# An antibody Fv against a GIY-YIG domain-containing protein

The surface covered by this antibody was a stretch of β-strand, the helices and loops around it, and the C-terminal end of the target, a GIY-YIG domain-containing protein from Gammaproteobacteria. It offered a mixture of hydrophobic side chains, exposed backbone and charged groups.

Target sequence: MSERALSKASVPAREGRLWHLYVVETASRTLYTGITTDVARRLAEHAAGRGAKALRGKGPLTLRHSEPVGEHGEALRREAEIKRLSAARKRAWLARVQR

Starting antibody Fv: VH: EVQLQESGPSLVKPSQTLSLTCSVTGDSITYYAWSWIRKFPGNKLEYMGYIFSSGSTYYHPSLKSRISITRDTSKNQYYLQLNSVTTEDTATYYCARGSIMYWGQGTSVTVSS VL: DIVLTQSPATLSVTPGDSVSLSCRASQSVFTPLHWYQQKSHESPRLLIKYASRSASGIPSRFSGSGSGTDFTLSINSVETEDFGMYFCQQSASQPLTFGGGTKLEIK

Predicted starting complex, target first:
Amino acid sequence: MSERALSKASVPAREGRLWHLYVVETASRTLYTGITTDVARRLAEHAAGRGAKALRGKGPLTLRHSEPVGEHGEALRREAEIKRLSAARKRAWLARVQR
Amino acid sequence: EVQLQESGPSLVKPSQTLSLTCSVTGDSITYYAWSWIRKFPGNKLEYMGYIFSSGSTYYHPSLKSRISITRDTSKNQYYLQLNSVTTEDTATYYCARGSIMYWGQGTSVTVSS
Amino acid sequence: DIVLTQSPATLSVTPGDSVSLSCRASQSVFTPLHWYQQKSHESPRLLIKYASRSASGIPSRFSGSGSGTDFTLSINSVETEDFGMYFCQQSASQPLTFGGGTKLEIK
Repeated sequence: MSERALSKASVPAREGRLWHLYVVETASRTLYTGITTDVARRLAEHAAGRGAKALRGKGPLTLRHSEPVGEHGEALRREAEIKRLSAARKRAWLARVQR
Repeated sequence: EVQLQESGPSLVKPSQTLSLTCSVTGDSITYYAWSWIRKFPGNKLEYMGYIFSSGSTYYHPSLKSRISITRDTSKNQYYLQLNSVTTEDTATYYCARGSIMYWGQGTSVTVSS
Repeated sequence: DIVLTQSPATLSVTPGDSVSLSCRASQSVFTPLHWYQQKSHESPRLLIKYASRSASGIPSRFSGSGSGTDFTLSINSVETEDFGMYFCQQSASQPLTFGGGTKLEIK
């Protein structure tokens, strides 16, 4: 679960990957929440139809928000927290974090 | 509304440890990610690292051997320690909430003999 | 690391002129590219987030465009309070990086 720097002899001298939470809006104004270690790569995958099944055919897609969260487990917990919000509460949350 | 205020020495000698405090009001530091950023003479900006809601940290690779970010949640403060400073660490240091939104006032630090 | 290259380094204009500032990324950052203004003795102020979205309270004369590697901040009819430094910043990939800045100054 916890990502750590491995032995410097066997990997780059970096801590484990930093996960981000992101929120994408579809053309029909629905919100999709996900996590990734690379926001640009993941958005490109979604735009090309190689990402989440729920987003296929729903373009154009707009990135509404992204934030660094921490290790994978932290990102999973954050993702679940945001996904539990109703659409209205998720939009209120977006307005607050980006003030 | 969130407010962030940096404090600490304005002058540090080479080889010593630079220690700064960010005092936060208006939000709990146990929520969001909190960062340190510095602006060098010549206007170059560098993201130094984060402390997350869990207390875990992430550091810029070039600083990883020298940097520590910690917090005291009872005081709603988080801290920067940068070890073994040189004159190249002379900069204005900012604390900030998240990666793009709320910046502190900044504090000027000179590293000089 | 993603390098953001801003041009020009300095832009001298008369109030009322319209200008464009460039930010180019060494690899694609898609849309998490943000623009800040910093005046002397002030903290950076967010102008544009996610390439083209205006931050709260920012005058409509500021706009952003681009995606991928080439981004532009446009200021339509520069006002005297607009002079200062402008930085781009990417949040697509760690470590987060900033451009070297463009100084907007009075001609």

Every structure and every effect on binding described here came from computation, and none was measured. Residues are numbered sequentially along each chain, without a standard antibody scheme.

In the starting model, the heavy-chain CDR-H2 loop lay over target L18 and P68 to G70, while CDR-H3 met target V97 to R99. The light chain covered the strand from target L63 to S66 and the helix bearing A40 and L43. Each trial mutated the current lead, the best design up to that point, and was compared with it.

## The CDR-H1, CDR-L1 and CDR-H2 loops

Trial 1 combined Y to I at heavy-chain position 32 with P to I at light-chain position 32, and predicted binding stayed about the same. Heavy-chain I32 lay against target V97, as the tyrosine had, while light-chain I32 kept the contact with target L63 and added V39. The antibody shifted, gaining among other contacts a salt bridge from heavy-chain D27 to target R96, but losing hydrogen bonds from CDR-L3 to target V39 and H20. Gains and losses may have cancelled, and the starting design remained the current lead.

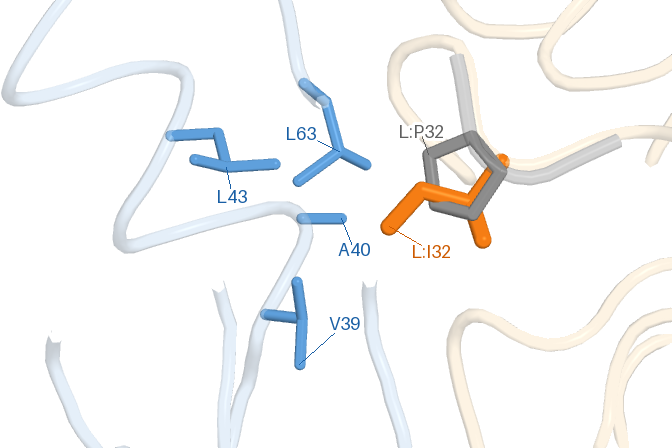
P to I at light-chain position 32 near target V39, A40, L43 and L63, with the old side chain in gray, the new one in orange and target residues in blue. Here and below, any dashes link polar atoms that lie close in one sampled model; the text goes by what most predictions agree on, which may be fewer bonds.

Trial 2 changed Y to H at heavy-chain position 31 and Y to F at heavy-chain position 32. The pair was expected neither to help nor to hurt, and was not kept. In CDR-H1, Y31 had only grazed target R78, and the histidine found no stable partner. The ring at position 32 moved from target V97 to E67, so this tyrosine's particular contacts seemed dispensable.

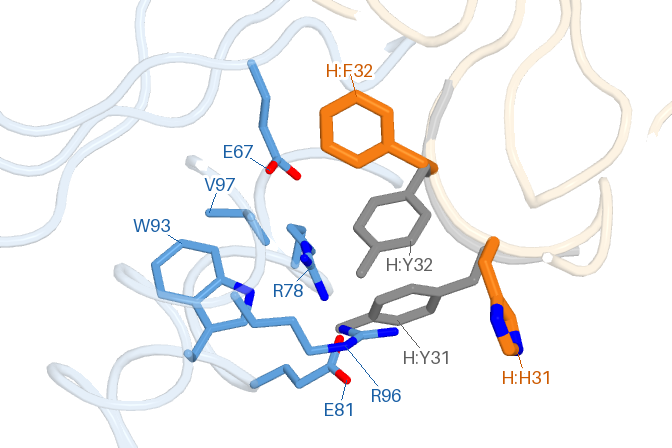
Y to H at heavy-chain position 31 and Y to F at position 32, with target E67, R78, R96 and V97.

In trial 3, F to V at heavy-chain position 52 gave a far poorer predicted binder. The phenylalanine, in CDR-H2, had spread across target L18, P68, V69 and G70, whereas valine reached only V69. The pose moved, bringing heavy-chain A33 against target P68 and breaking the hydrogen bond from heavy-chain S56 to target E74. A short, branched side chain probably could not cover a patch suited to a broad, flat ring.

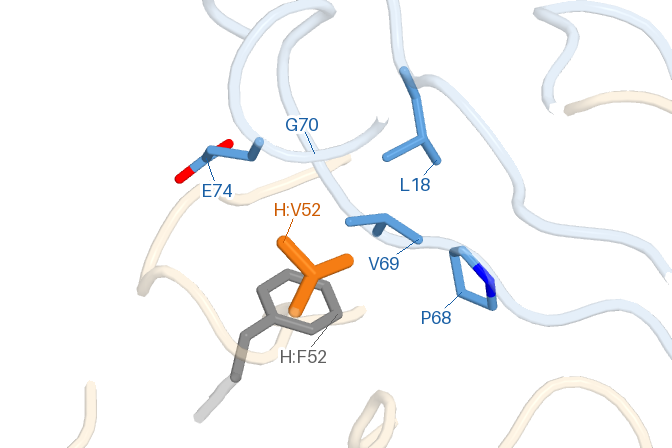
F to V at heavy-chain position 52, with target L18, P68, V69 and G70.

Trial 4 tried F to Y at the same heavy-chain position, and this too was expected to hurt badly. The added hydroxyl allowed hydrogen bonds to target E67 and R78, but the ring left L18 and G70. As the antibody shifted, it picked up contacts with target R96, while light-chain Q94 lost its hold on target H20. Satisfying the polar group may have drawn the ring out of its hydrophobic seat. F52 stayed.

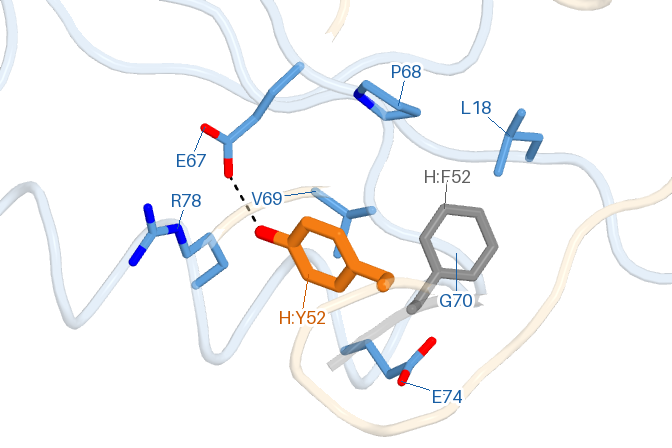
F to Y at heavy-chain position 52, with target L18, E67, P68, G70 and R78.

Trial 5, S to D at heavy-chain position 54, produced a much poorer predicted binder. This CDR-H2 serine had hydrogen-bonded to target E74. Aspartate put a negative charge beside that glutamate, and the bond from neighboring heavy-chain S56 to E74 also disappeared. Charge repulsion was the likely cause, and the serine was retained.

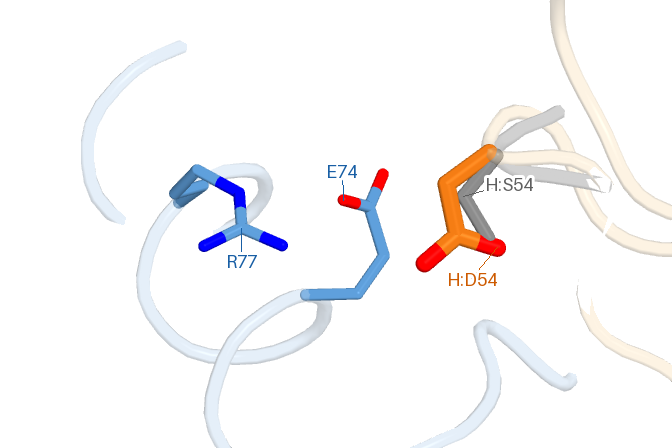
S to D at heavy-chain position 54, with target E74 and R77.

## The target's C-terminus, helices and strands

Trial 6 changed Y to M at heavy-chain position 102, with little effect on predicted binding. The tyrosine, in CDR-H3, had rested on target R99 and hydrogen-bonded to its backbone, while methionine hardly reached it. R99 ends the target chain and may be too mobile for this contact to be worth much. The current lead was unchanged.

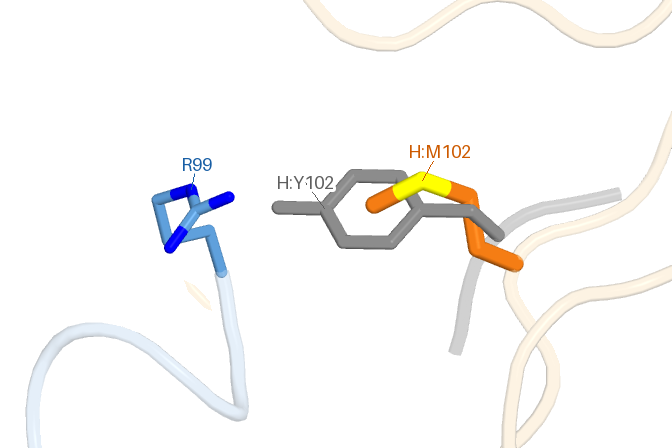
Y to M at heavy-chain position 102, with target R99.

In trial 7, F to M at light-chain position 30 made a better predicted binder. The CDR-L1 phenylalanine had touched target L43 and A47. With some movement of the pose, methionine settled along A40, L43 and A44, about a turn earlier on the same helix. Alanines leave a shallow hydrophobic surface, which a flexible side chain may follow more closely than a rigid ring. This design became the current lead.

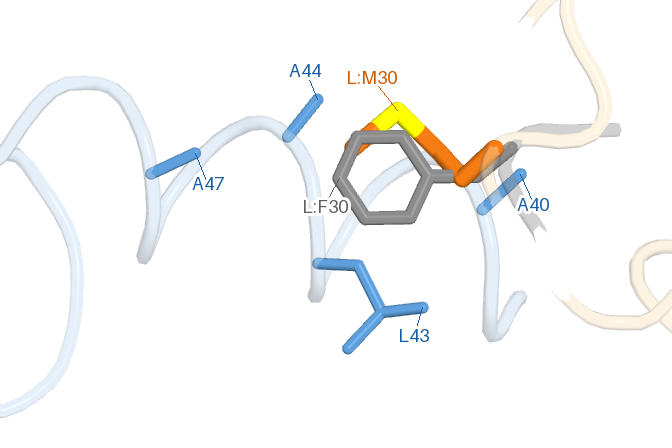
F to M at light-chain position 30, with target A40, L43, A44 and A47.

Trial 8 introduced A to Y at heavy-chain position 33, a mutation expected to hurt severely. The CDR-H1 alanine had sat just within reach of target P68. With tyrosine, the model could not place the antibody with confidence, so no new contacts could be interpreted. The ring may have been too bulky to fit without rearranging the interface, and it was dropped.

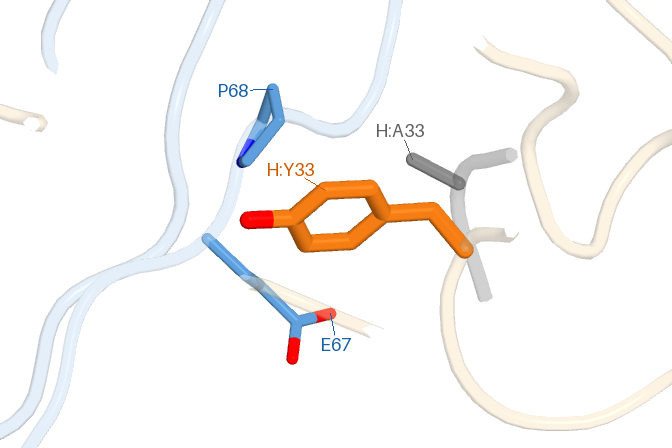
A to Y at heavy-chain position 33, with target E67 and P68.

Trial 9 was M to L at heavy-chain position 101, and the result was a poorer predicted binder. Methionine had extended from CDR-H3 to target Q98 and R99. Leucine made no lasting contact, and heavy-chain Y102 also stopped resting on R99. Although both side chains are hydrophobic, the shorter, branched leucine may have lacked the necessary reach.

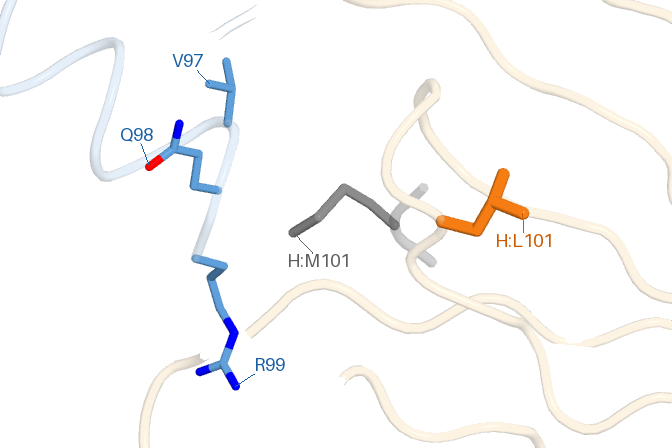
M to L at heavy-chain position 101, with target V97, Q98 and R99.

Y to L at light-chain position 50, in trial 10, was expected to hurt. In the current lead, this CDR-L2 tyrosine lay along target L63, R64 and H65 and hydrogen-bonded to the backbone of S66. Leucine kept only L63 and R64, and light-chain R53 lost its bond to the R64 backbone. A new contact between light-chain K49 and target Q98 evidently did not compensate. The strand seemed to suit a ring with a polar tip, and Y50 was kept.

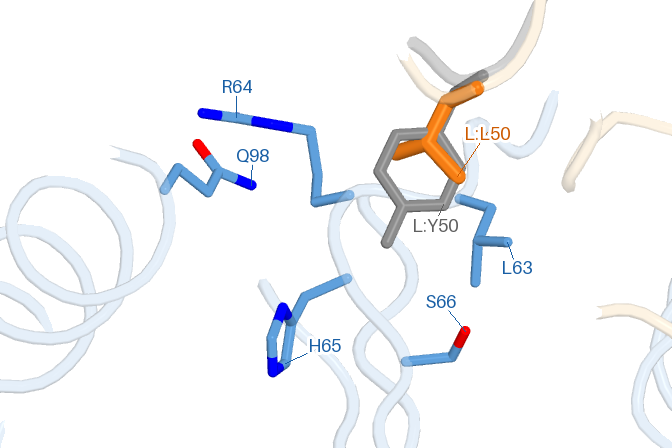
Y to L at light-chain position 50, with target L63, R64, H65 and S66.

Trial 11 changed M to R at heavy-chain position 101 and left predicted binding roughly level. Arginine gave up methionine's contact with target Q98, but lay against R99 and hydrogen-bonded to its backbone, while heavy-chain Y32 gained a contact with target V97. Together with the leucine result, this suggested that length and flexibility mattered more here than hydrophobicity. The current lead kept methionine.

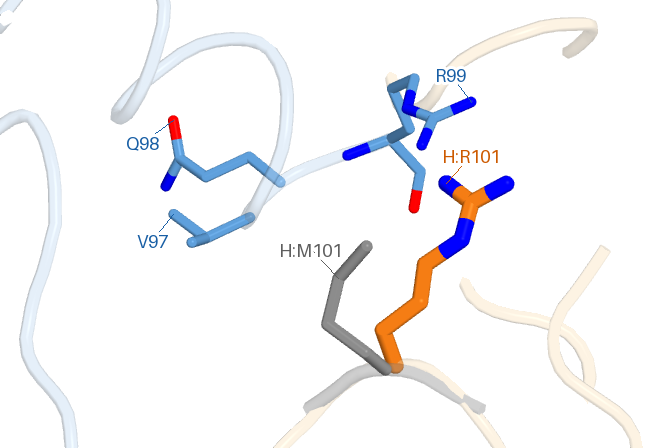
M to R at heavy-chain position 101, with target V97, Q98 and R99.

## The CDR-H1, CDR-H2 and CDR-L2 loops

In trial 12, Y to F at heavy-chain position 31 gave neither a better nor a poorer predicted binder. Neither ring held a consistent contact with the target, so removing the hydroxyl presumably had little to disturb. The mutation was not carried forward.

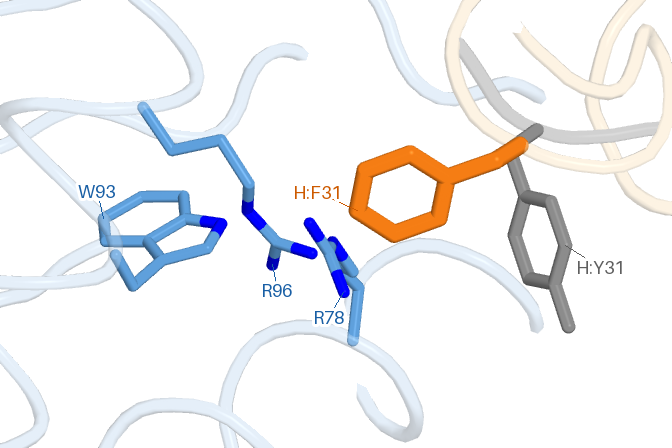
Y to F at heavy-chain position 31, with target R78, W93 and R96.

Trial 13 paired Y to F at heavy-chain position 31 with A to Y at heavy-chain position 33, yielding a poorer predicted binder. In a shifted pose, the previously unengaged position 31 met target W93, R96 and V97, and Y33 pressed on target E67 and P68. However, heavy-chain Y50 left P68, and CDR-L3 lost hydrogen bonds to target D38 and A40. Because F31 alone had been neutral and Y33 alone strongly unfavorable, Y33 was the probable cause, with F31 perhaps softening the damage. Neither was adopted.

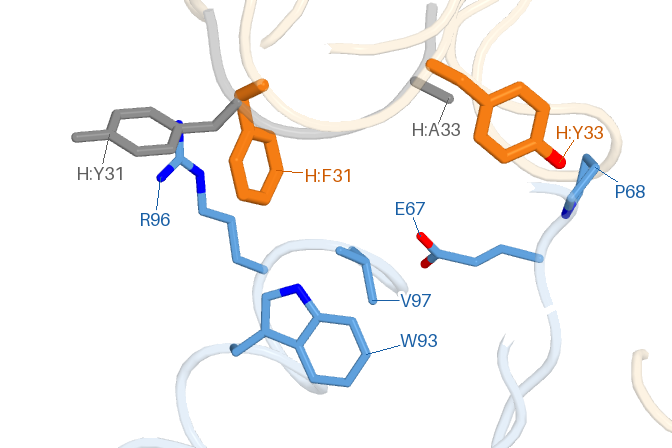
Y to F at heavy-chain position 31 and A to Y at position 33, with target E67, P68, W93, R96 and V97.

Trial 14 joined F to V at heavy-chain position 52 with R to Y at light-chain position 53, and the combination was expected to hurt greatly. The antibody took up a different pose. Heavy-chain V52 touched target E74 instead of the patch around P68, and light-chain position 53, in CDR-L2, left target R64 for A40, L43 and L63. The valine had already fared badly alone, so the tyrosine's own effect remained unknown. Both were discarded.

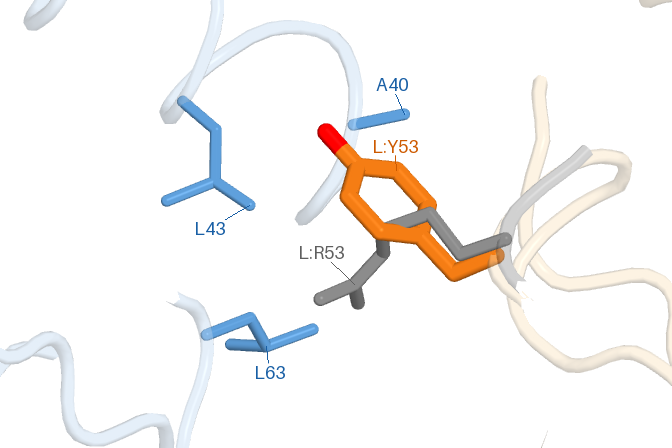
R to Y at light-chain position 53, with the old binder laid onto the new pose beside target A40, L43 and L63.

## The CDR-H2 and CDR-L3 loops

Trial 15 combined S to R at heavy-chain position 53 with L to F at light-chain position 96, giving a better predicted binder. Neither original residue had made steady contact with the target. The arginine reached from CDR-H2 to form a salt bridge with target E81, lying against target R78 despite their like charges. The phenylalanine, in CDR-L3, met target H20. Charge pairing and ring packing could both have contributed, but neither mutation was tested alone. Both joined light-chain M30 in the new current lead.

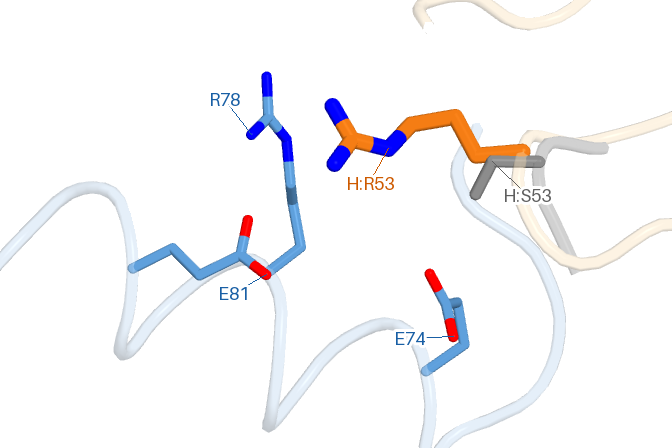
S to R at heavy-chain position 53, with target E74, R78 and E81.

Trial 16 changed Y to S at heavy-chain position 58, which was not expected to alter binding appreciably. The CDR-H2 tyrosine had rested on target L18, and serine only brushed it. Other antibody residues also covered L18, which may have made this ring dispensable. The current lead retained tyrosine.

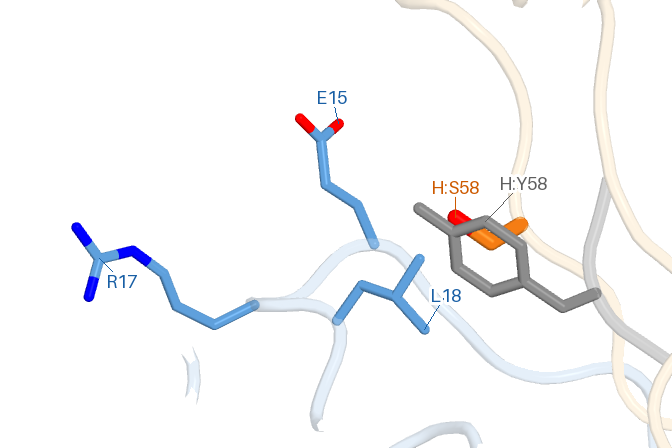
Y to S at heavy-chain position 58, with target E15, R17 and L18.

With Y to D at heavy-chain position 58, trial 17 gave a far poorer predicted binder. Aspartate traded target L18 for a salt bridge with R14, and the pose shifted. Heavy-chain S99 gained a hydrogen bond to the backbone of target S66, but heavy-chain Y50 left L18, and CDR-H3 lost contacts with target Q98 and R99. Since serine had been tolerated, the likely problem was the added charge and the accompanying movement, more than the missing ring. The mutation was dropped.

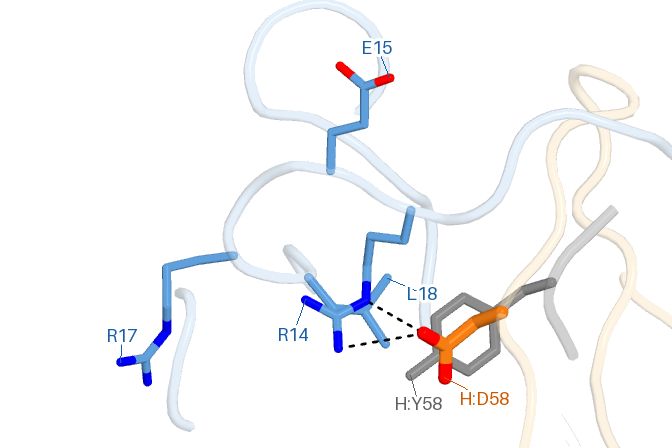
Y to D at heavy-chain position 58, with target R14, E15, R17 and L18.

Trial 18 changed Y to M at heavy-chain position 58 and F to M at light-chain position 96, a pair expected to hurt substantially. Heavy-chain M58 kept target L18 and added G16 and R17, whereas light-chain M96 lost the ring's contact with target H20. Heavy-chain S99 again bonded to the S66 backbone, and heavy-chain M101 left target Q98. Losing the H20 contact was a plausible cause, but the two mutations could not be separated. Neither was kept.

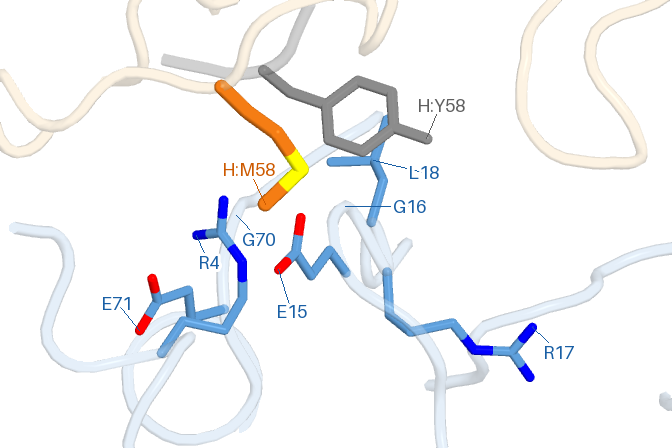
Y to M at heavy-chain position 58, with target G16, R17 and L18.

## The interface as a whole

The best design was the one from trial 15, carrying F to M at light-chain position 30, S to R at heavy-chain position 53 and L to F at light-chain position 96. It was a far better predicted binder than the starting antibody, and its interface was modelled with confidence.

Final antibody Fv: VH: EVQLQESGPSLVKPSQTLSLTCSVTGDSITYYAWSWIRKFPGNKLEYMGYIFRSGSTYYHPSLKSRISITRDTSKNQYYLQLNSVTTEDTATYYCARGSIMYWGQGTSVTVSS VL: DIVLTQSPATLSVTPGDSVSLSCRASQSVMTPLHWYQQKSHESPRLLIKYASRSASGIPSRFSGSGSGTDFTLSINSVETEDFGMYFCQQSASQPFTFGGGTKLEIK

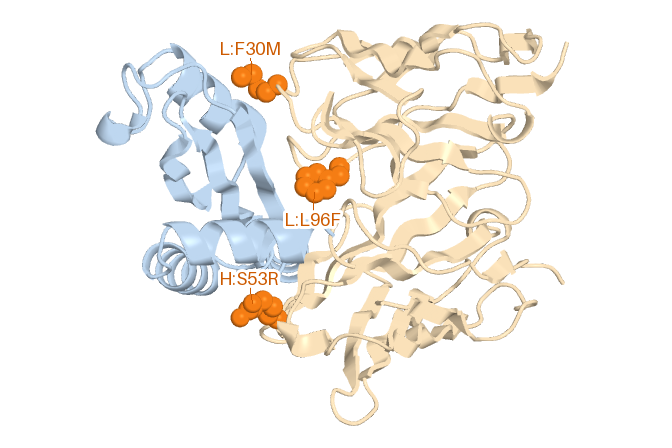
The whole final complex, with the target in pale blue, the binder in pale orange and the side chains that differ from the start as orange spheres.

For this target, the predictions favor an interface anchored by phenylalanine at heavy-chain position 52, over target L18 and P68 to G70, and by tyrosine at light-chain position 50, along target L63 to S66. They favor a flexible hydrophobic side chain at light-chain position 30 against the alanine-rich helix, and a long, unbranched one at heavy-chain position 101 to reach the C-terminus. Arginine at heavy-chain position 53, facing target E81, and phenylalanine at light-chain position 96, against target H20, are favored as a pair. Heavy-chain positions 31, 32 and 102 appear more forgiving.

The predictions argue against shrinking heavy-chain F52 or giving it a hydroxyl, putting a large ring at heavy-chain position 33, and placing a negative charge at heavy-chain position 54 or 58. They also advise weighing each new contact against those it displaces, since added hydrogen bonds and salt bridges often failed to improve predicted binding when the antibody slipped from its existing contacts.